Nanobody substitutions against the UPF0102 protein SAMN04488540_11099

The target is UPF0102 protein SAMN04488540_11099, from Gammaproteobacteria, and the binder is a nanobody whose residues are numbered sequentially along the chain.

Target sequence: MSREKGQIVEQQVQTWLQQRGLTPVAHNFHCRLGELDLVMQQRNELVFIEVKYRQTPGFGGAIAAVTQTKQRRLRQTAALFLQQRDWNDRPCRFDVVTVVGDRIDWIQNAF

Starting nanobody sequence: QVQLQESGGGLVQPGGSLRLSCSASGSISSSIAMGWYRQALGKQRELVANILDEDIIFYIDSVKGRFTISRDNAKNMVYLQMNSLKPEDTAVYFCNAYRPPSRRRPERINYWGQGTQVTVSS

Predicted structure:
């Protein structure tokens, strides 16, 4: 998937989540440790969102889970994001949004 | 630079239909997302639908199943078919052409039309 296509899908997911009560905080944050696709807020909680996209369902229809290695990198990147903003004490969580064709699934507290 | 011109707005009764068109004065690559936004009186502009290529399509919840976005790249056109219109769809509708910045292409494309009024009233 091209980088431009991925960013459009992330924008669509951001809008979809806004309709479900989340507000944008940041998108496409990156550093040497990794990247964060979307950072949003639900009430007082920061929500770090990994967006996974597949253009069509594969045989069996599943999108692979976020690997433990990727989870560690996301946690490290989120920690830097918080530290830069002096938000270390804010409650936070990690969600996954999967997009398969026109179907969007939101997995809260995914890891 | 690309200039966008909307047409097809107007006054319609609840339950009616309208088809909005957006013509572009220059070439629109399939890599550019085309979309429709709307702004009701006293409210912020909101995304209604967008389309990248012919198969990455999004609608907000309030219009899904009633509105259909499509594009014709050969004619540099994008359309919004609006069915089962409701008074809450009343707004100025804007065509938008957007390509996000990336590390390899830091220039953002973000062009807007001047808007076309849609009024749904009995």

The structures and the effects on binding described here are all computed predictions; none has been measured.

Step 1 makes the substitution S102→N in CDR3, and the result is a better predicted binder than the starting design. The serine only grazes the target's R3 and E4. The asparagine lies against R3 and hydrogen-bonds to the target's Q7, while the binder's I56 and Y98 gain contacts with the target's V9 and Q11. A likely reason is that asparagine is longer than serine and carries an amide, which suits a polar neighbor such as Q7. N102 is carried forward in the working design.

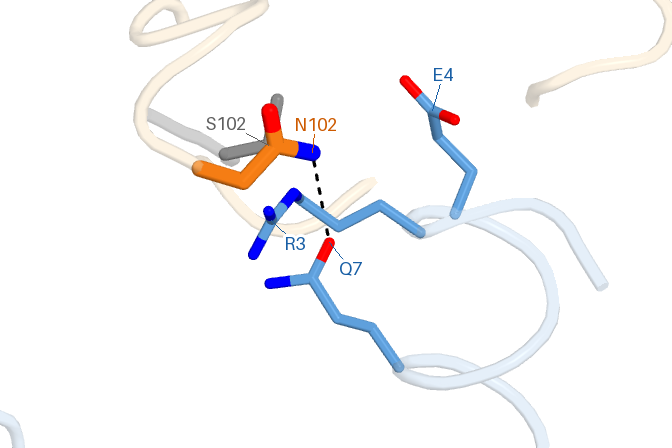
Close-up of S102→N, with the old side chain in gray, the new one in orange and the target's R3, E4 and Q7 in blue. Throughout, dashed lines are the polar contacts of just the one model drawn; some don't hold up in repeat predictions, and the text doesn't count them.

Step 2 makes the substitution E54→D in CDR2. The variant is predicted to bind worse than the working design, which stays as it was. Neither the glutamate nor the aspartate has a lasting contact with the target, so the effect is indirect. The whole binder shifts, and three of its residues lose contacts: L47 with the target's T15, I56 with V9, and I60 with Q19. The two acids carry the same charge and differ by one carbon in length; the contacts do not show why that small change moves the binder.

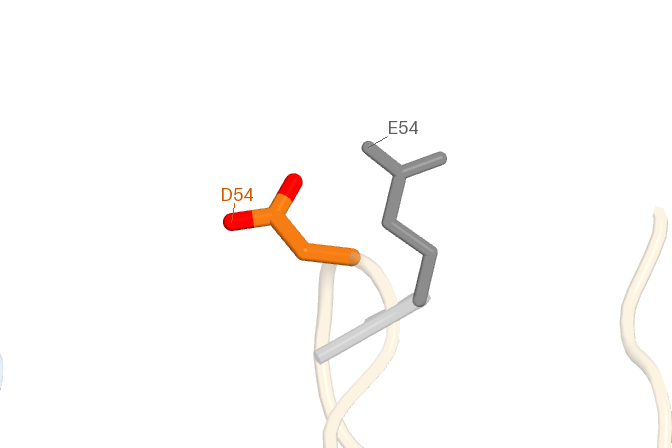
Close-up of E54→D, with the old binder laid onto the new pose and no target residue close enough to be drawn.

Step 3 makes the substitution I56→H in CDR2, and this is a far poorer predicted binder. In the working design, I56 rests against the target's V9 and Y53. With histidine there, the prediction does not settle on a trustworthy placement, so no new contacts can be read. The inference is that a polar ring is a poor replacement for a greasy, branched side chain beside V9. I56 stays in the working design.

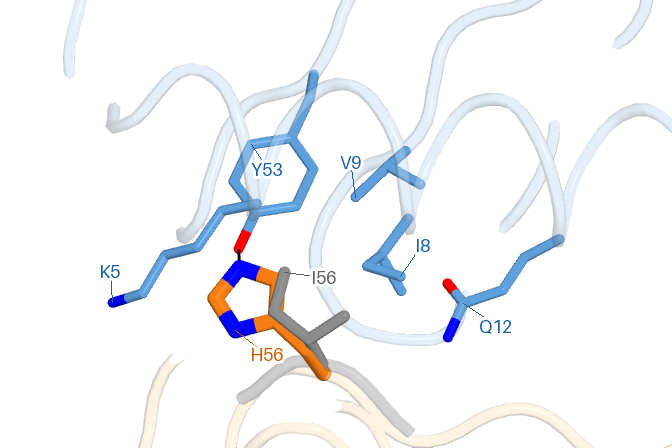
Close-up of I56→H, with the target's K5, I8, V9, Q12 and Y53.

Step 4 makes the substitution S31→R in CDR1, and the variant is predicted to bind better than the working design. The serine just reaches the target's E4. The arginine lies along E4 and forms a salt bridge with it. Opposite charges attract, which probably accounts for the gain. The working design now carries both R31 and N102.

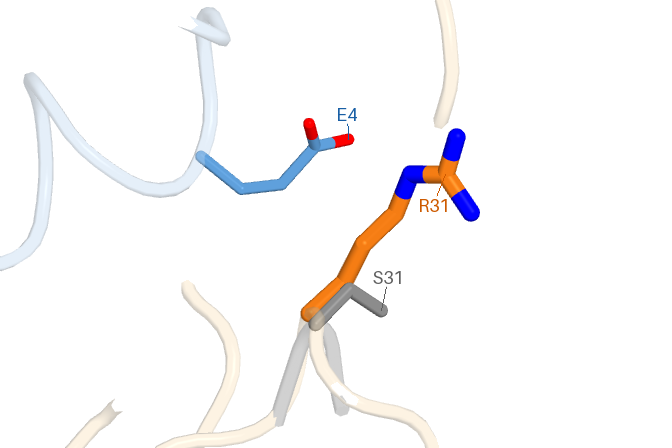
Close-up of S31→R, with the target's E4.

Step 5 combines I56→L in CDR2 with N102→L in CDR3, and the pair is predicted to bind far worse. Before the change, I56 packs against the target's K5, V9 and Y53, while N102 touches R3 and hydrogen-bonds to E4 and Q7. Neither leucine is placed with any confidence. Leucine cannot form side-chain hydrogen bonds, so the loss of N102's polar contacts may contribute, but the two changes came together and the blame cannot be divided. Both original residues remain.

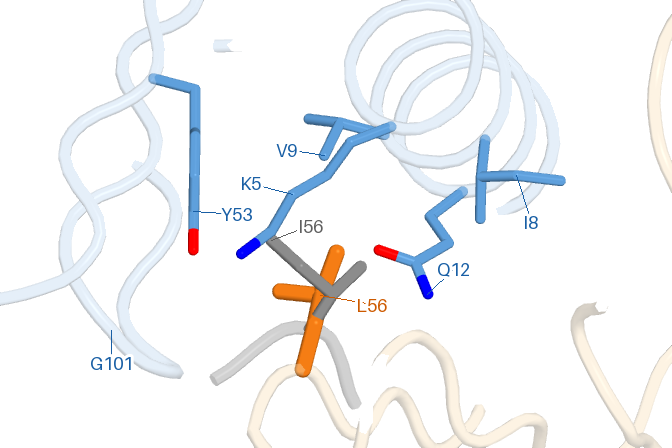
Close-up of I56→L, with the target's K5, I8, V9, Q12, Y53 and G101.

Step 6 combines R31→G in CDR1 with R103→N in CDR3. The result is a much poorer predicted binder, and the working design is kept. R31 holds its salt bridge with the target's E4, whereas R103 sits near the target's R3, two positive charges close together. In the variant the binder adopts a different pose: G31 merely brushes the target's Q76, and the side chain of N103 hydrogen-bonds to the backbone of the target's N109 and A110 while also touching N109 and F111. Glycine has no side chain with which to hold E4, a plausible part of the loss, though the two substitutions cannot be separated.

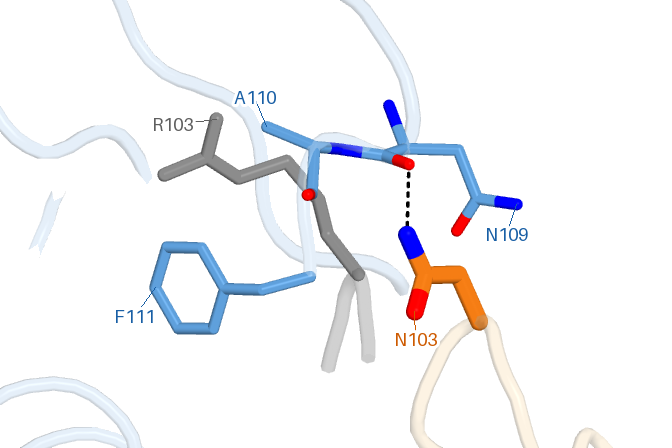
Close-up of R103→N, with the old binder laid onto the new pose and the target's N109, A110 and F111.

Step 7 makes the substitution P101→T in CDR3, and its predicted binding is about the same as that of the working design. Residue 101 meets the target through its own backbone, which hydrogen-bonds to the target's Q7. That bond is present with proline and with threonine alike, which probably explains why the change matters so little. P101 stays.

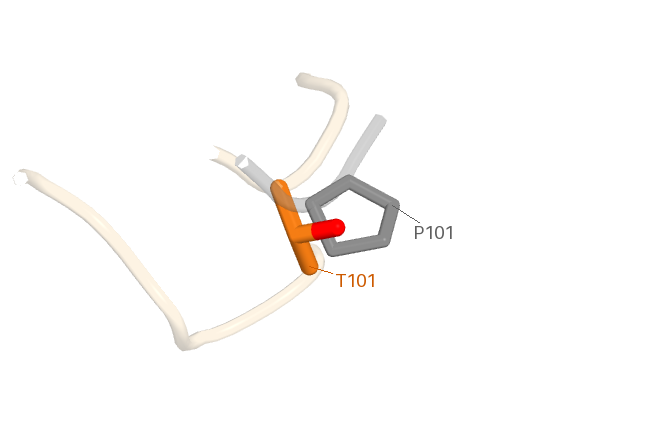
Close-up of P101→T, with no target residue close enough to be drawn.

Step 8 makes the substitution P106→G in CDR3, and the variant is predicted to bind far worse. Residue 106 has no lasting contact with the target in either form, yet contacts elsewhere in the binder change. R31 loses its salt bridge with the target's E4, the backbone of P101 loses its hydrogen bond to Q7, and N102 no longer rests on R3; P100 gains a contact with E4. Proline is rigid and glycine is flexible, so a loosened CDR3 is a reasonable inference. P106 is retained.

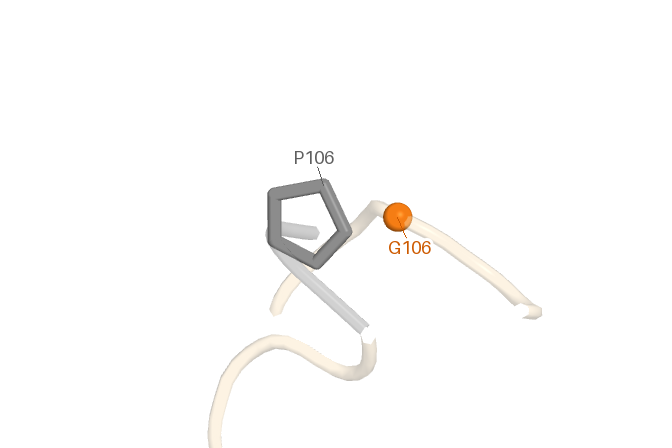
Close-up of P106→G, with the old binder laid onto the new pose and no target residue close enough to be drawn.

Step 9 returns to I56→H, now in a working design that carries R31. Again the histidine variant is a far poorer predicted binder. I56 packs against the target's K5, V9 and Y53, and histidine once more leaves the placement too uncertain to interpret. The added salt bridge at position 31 does not rescue it, which fits the view that a polar ring suits this spot badly. I56 is kept.

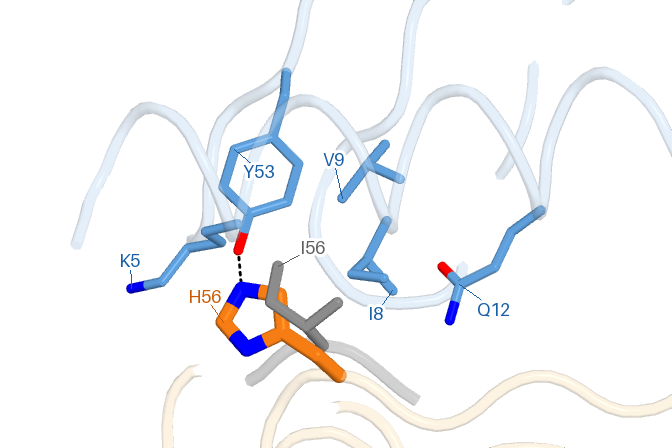
Close-up of I56→H in the design carrying R31, with the target's K5, I8, V9, Q12 and Y53.

Step 10 makes the substitution I56→F, and it too is predicted to bind far worse. Phenylalanine is as greasy as isoleucine but larger, with a flat aromatic ring. Its placement against the target's K5, V9 and Y53 is not predicted with confidence, so the cause remains open; a shortage of room is one possibility. The working design does not change.

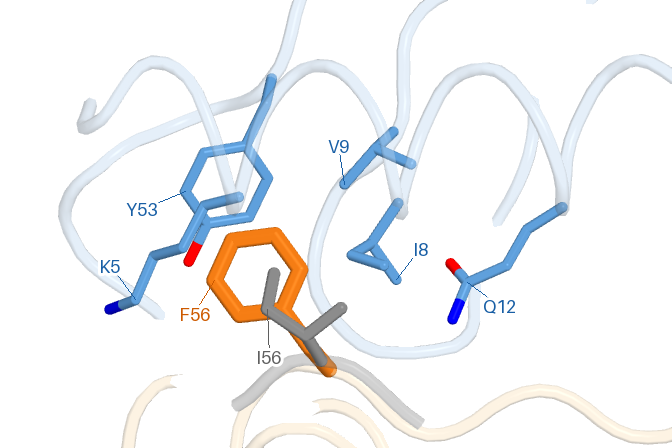
Close-up of I56→F, with the target's K5, I8, V9, Q12 and Y53.

Step 11 combines N50→Y and D55→F, both in CDR2. Together they give a much poorer predicted binder. In the working design, N50 hydrogen-bonds to the target's Q12, and D55 both hydrogen-bonds to and rests against the target's Q55. Neither aromatic replacement has a reliable position. Both are much bulkier than the residues they replace, and phenylalanine cannot hydrogen-bond through its side chain, so lost polar contacts are a likely factor, without showing which change costs more. N50 and D55 remain.

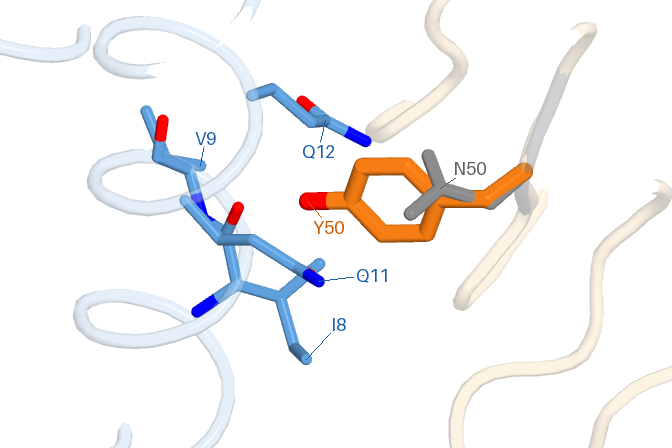
Close-up of N50→Y, with the variant laid onto the earlier design's pose and the target's I8, V9, Q11 and Q12.

Step 12 makes the substitution R31→E in CDR1, and the variant is predicted to bind far worse. This replaces a positive side chain that pairs with the target's E4 by a negative one. The new pose is not trustworthy, but repulsion between two glutamates is the natural inference. R31 stays in the working design.

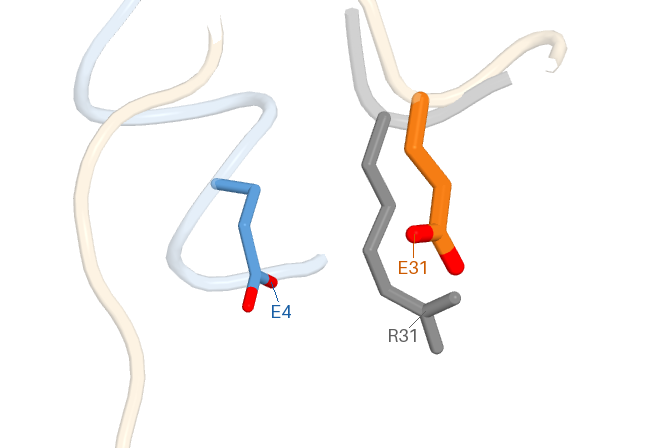
Close-up of R31→E, with the target's E4.

Step 13 combines I57→D in CDR2 with R103→L in CDR3, and the pair is a far poorer predicted binder. I57 only skims the target's Q12, and R103 again sits near the target's R3. In the variant the binder docks differently, with D57 just reaching the target's L33 and L103 resting on E45. Removing the positive charge at 103 therefore brings no predicted benefit here, but the contacts do not reveal which change displaces the binder. The working design is kept.

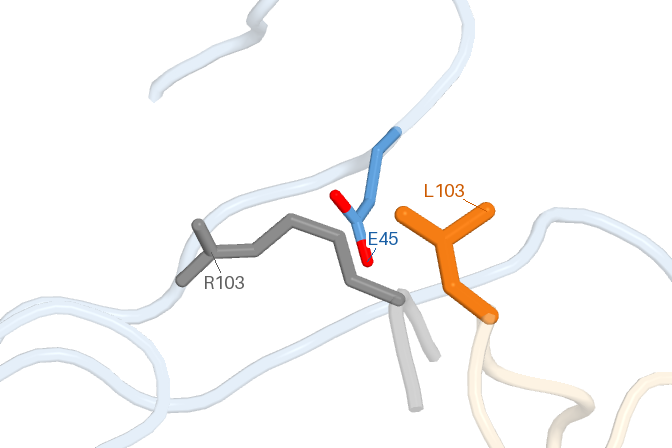
Close-up of R103→L, with the old binder laid onto the new pose and the target's E45.

Step 14 combines the neighboring CDR2 substitutions I57→F and F58→R, and the variant is predicted to bind far worse. F58 packs on the target's Q12, T15 and W16, while I57 makes only slight contact with Q12. No dependable pose emerges for the pair. Exchanging an aromatic ring for a charged chain beside W16 probably hurts, although the added bulk at 57 could also contribute. I57 and F58 both remain.

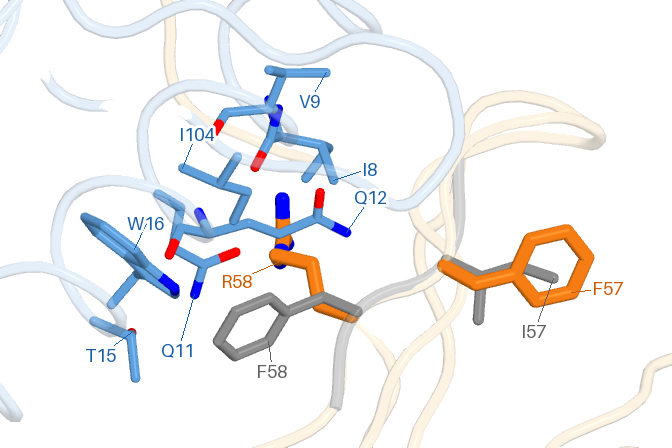
Close-up of I57→F/F58→R, with the variant laid onto the earlier design's pose and the target's I8, V9, Q11, Q12, T15, W16 and I104.

Step 15 combines I56→V in CDR2 with P101→S in CDR3, and the double variant is a better predicted binder than the working design. Valine is one carbon smaller than isoleucine; it keeps the contacts with the target's K5 and V9 but gives up the one with Y53. S101 preserves the backbone hydrogen bond to the target's Q7. Both changes conserve most of what was there, but the contacts do not explain the gain, nor can it be assigned to either one. V56 and S101 join R31 and N102 in the working design.

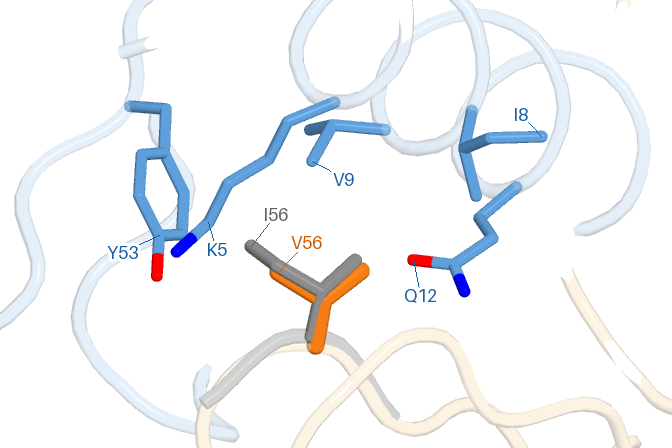
Close-up of I56→V, with the target's K5, I8, V9, Q12 and Y53.

Step 16 combines D53→N in CDR2 with S101→A in CDR3. Predicted binding is far worse, and the working design is unchanged. D53 forms a salt bridge with the target's K5, and N53 has no lasting contact at all. A101, by contrast, retains the backbone hydrogen bond to Q7. Elsewhere, V56 loses its contact with V9, Y98 loses its hydrogen bond to Q11, and R103 comes near the target's R3. Asparagine is neutral, so the lost attraction to K5 is the likelier cause, though the pairing leaves some doubt.

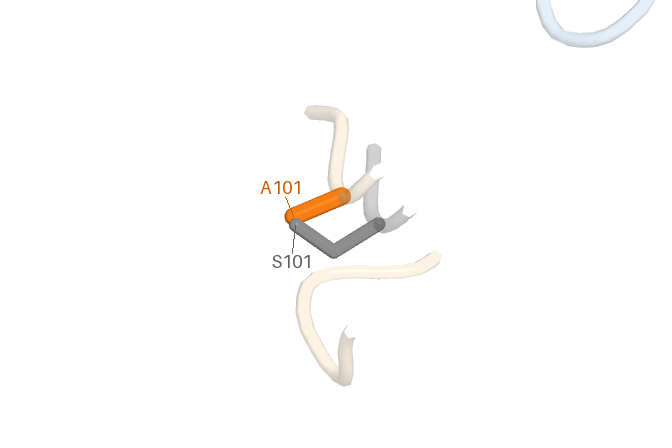
Close-up of S101→A, with no target residue close enough to be drawn.

Step 17 makes the substitution E54→D in the current working design, and the variant is predicted to bind far worse. This time D54 does reach the target, with a salt bridge to K5, a hydrogen bond to Y53 and a contact with Q55. Other binder residues pay for it: R31 loses its salt bridge with E4, and D55 loses both its hydrogen bond to and its contact with Q55. L52, V56 and P100 pick up new contacts with the target's I8, G101 and E4. A plausible reading is that the new contacts do not repay the lost ones. E54 is retained.

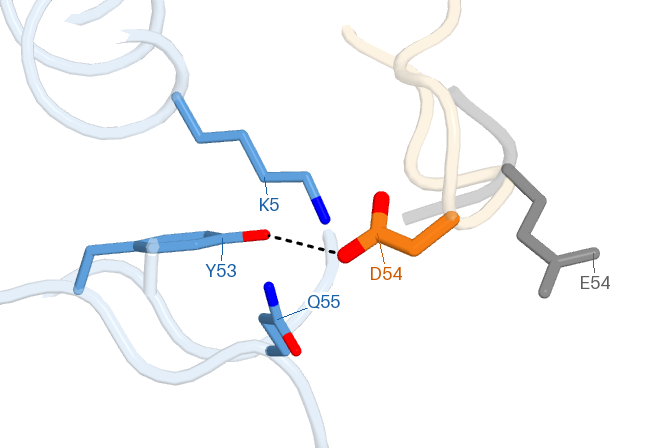
Close-up of E54→D in the design carrying V56 and S101, with the target's K5, Y53 and Q55.

Step 18 combines E54→D with P106→G, and the pair is a far poorer predicted binder. Neither E54 nor P106 has a lasting contact with the target in the working design, and the variant's own pose is too uncertain to show what changes. Each substitution has also done poorly alone, so the outcome is in keeping with the earlier steps. The working design keeps both residues.

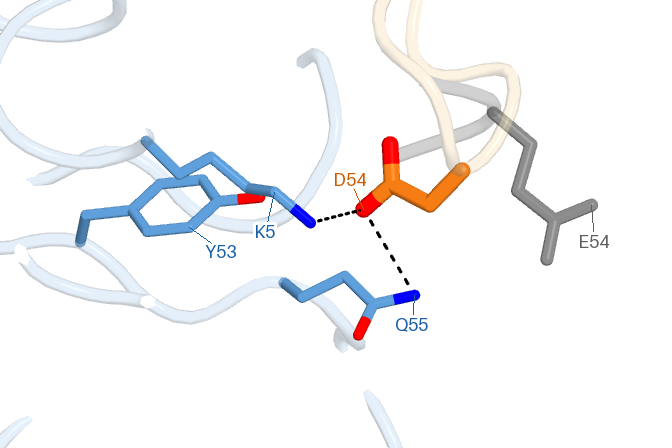
Close-up of E54→D from the pair E54→D/P106→G, with the target's K5, Y53 and Q55.

Step 19 makes the substitution P106→G alone in the current working design, and the variant is predicted to bind far worse. As before, residue 106 itself has no lasting contact with the target. R31 loses its salt bridge with E4, and Y98 loses both its hydrogen bond to and its packing on Q11. Y37 gains a hydrogen bond to Q11, and P100 a contact with E4. The flexibility of glycine again offers a reasonable explanation for contacts lost at a distance. P106 stays.

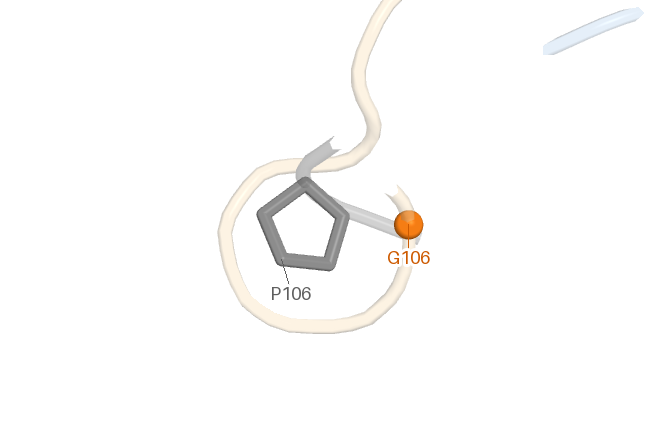
Close-up of P106→G in the design carrying V56 and S101, with the old binder laid onto the new pose and no target residue close enough to be drawn.

The best design overall is the one reached at step 15, which differs from the start by S31→R/I56→V/P101→S/S102→N and is predicted to bind far better than it.

Final nanobody sequence: QVQLQESGGGLVQPGGSLRLSCSASGSISSRIAMGWYRQALGKQRELVANILDEDVIFYIDSVKGRFTISRDNAKNMVYLQMNSLKPEDTAVYFCNAYRPSNRRRPERINYWGQGTQVTVSS

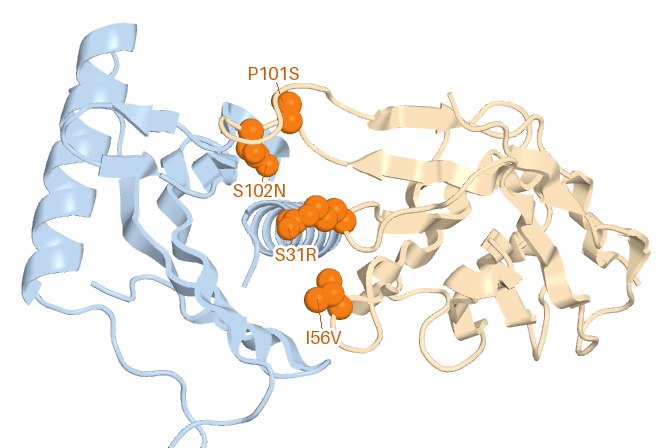
The whole final complex, with the target in pale blue, the binder in pale orange and the side chains that differ from the start as orange spheres.

The predictions favor a binder that matches charge and polarity along the target's first helix region. At position 31, a positive side chain suits the target's E4: arginine does better than serine, and glutamate does far worse. At position 53, an acid facing K5 appears valuable, although its loss was tested only alongside another change. At position 102, asparagine is favored over serine, with polar contacts to E4 and Q7; leucine there failed only in company with a second substitution.

Position 56 favors a compact, branched, nonpolar side chain against K5 and V9. Isoleucine and valine both serve, while histidine and phenylalanine are predicted to be far worse. The case against leucine is less certain, as is valine's advantage, since each was tested in a pair. F58, packed among Q12, T15, W16 and I104, is best left aromatic, and N50 and D55 are best left polar, though these lessons also rest on paired changes.

Position 101 works through its backbone, so its side chain seems to matter less: proline and threonine are predicted to be about equal. Finally, some residues matter without touching the target. Glycine at 106 and aspartate at 54 are predicted to harm binding each time they appear, so the proline and the glutamate are best kept. The D54 variant that gains a salt bridge and still does far worse shows that a new contact is worth little if it costs established ones elsewhere.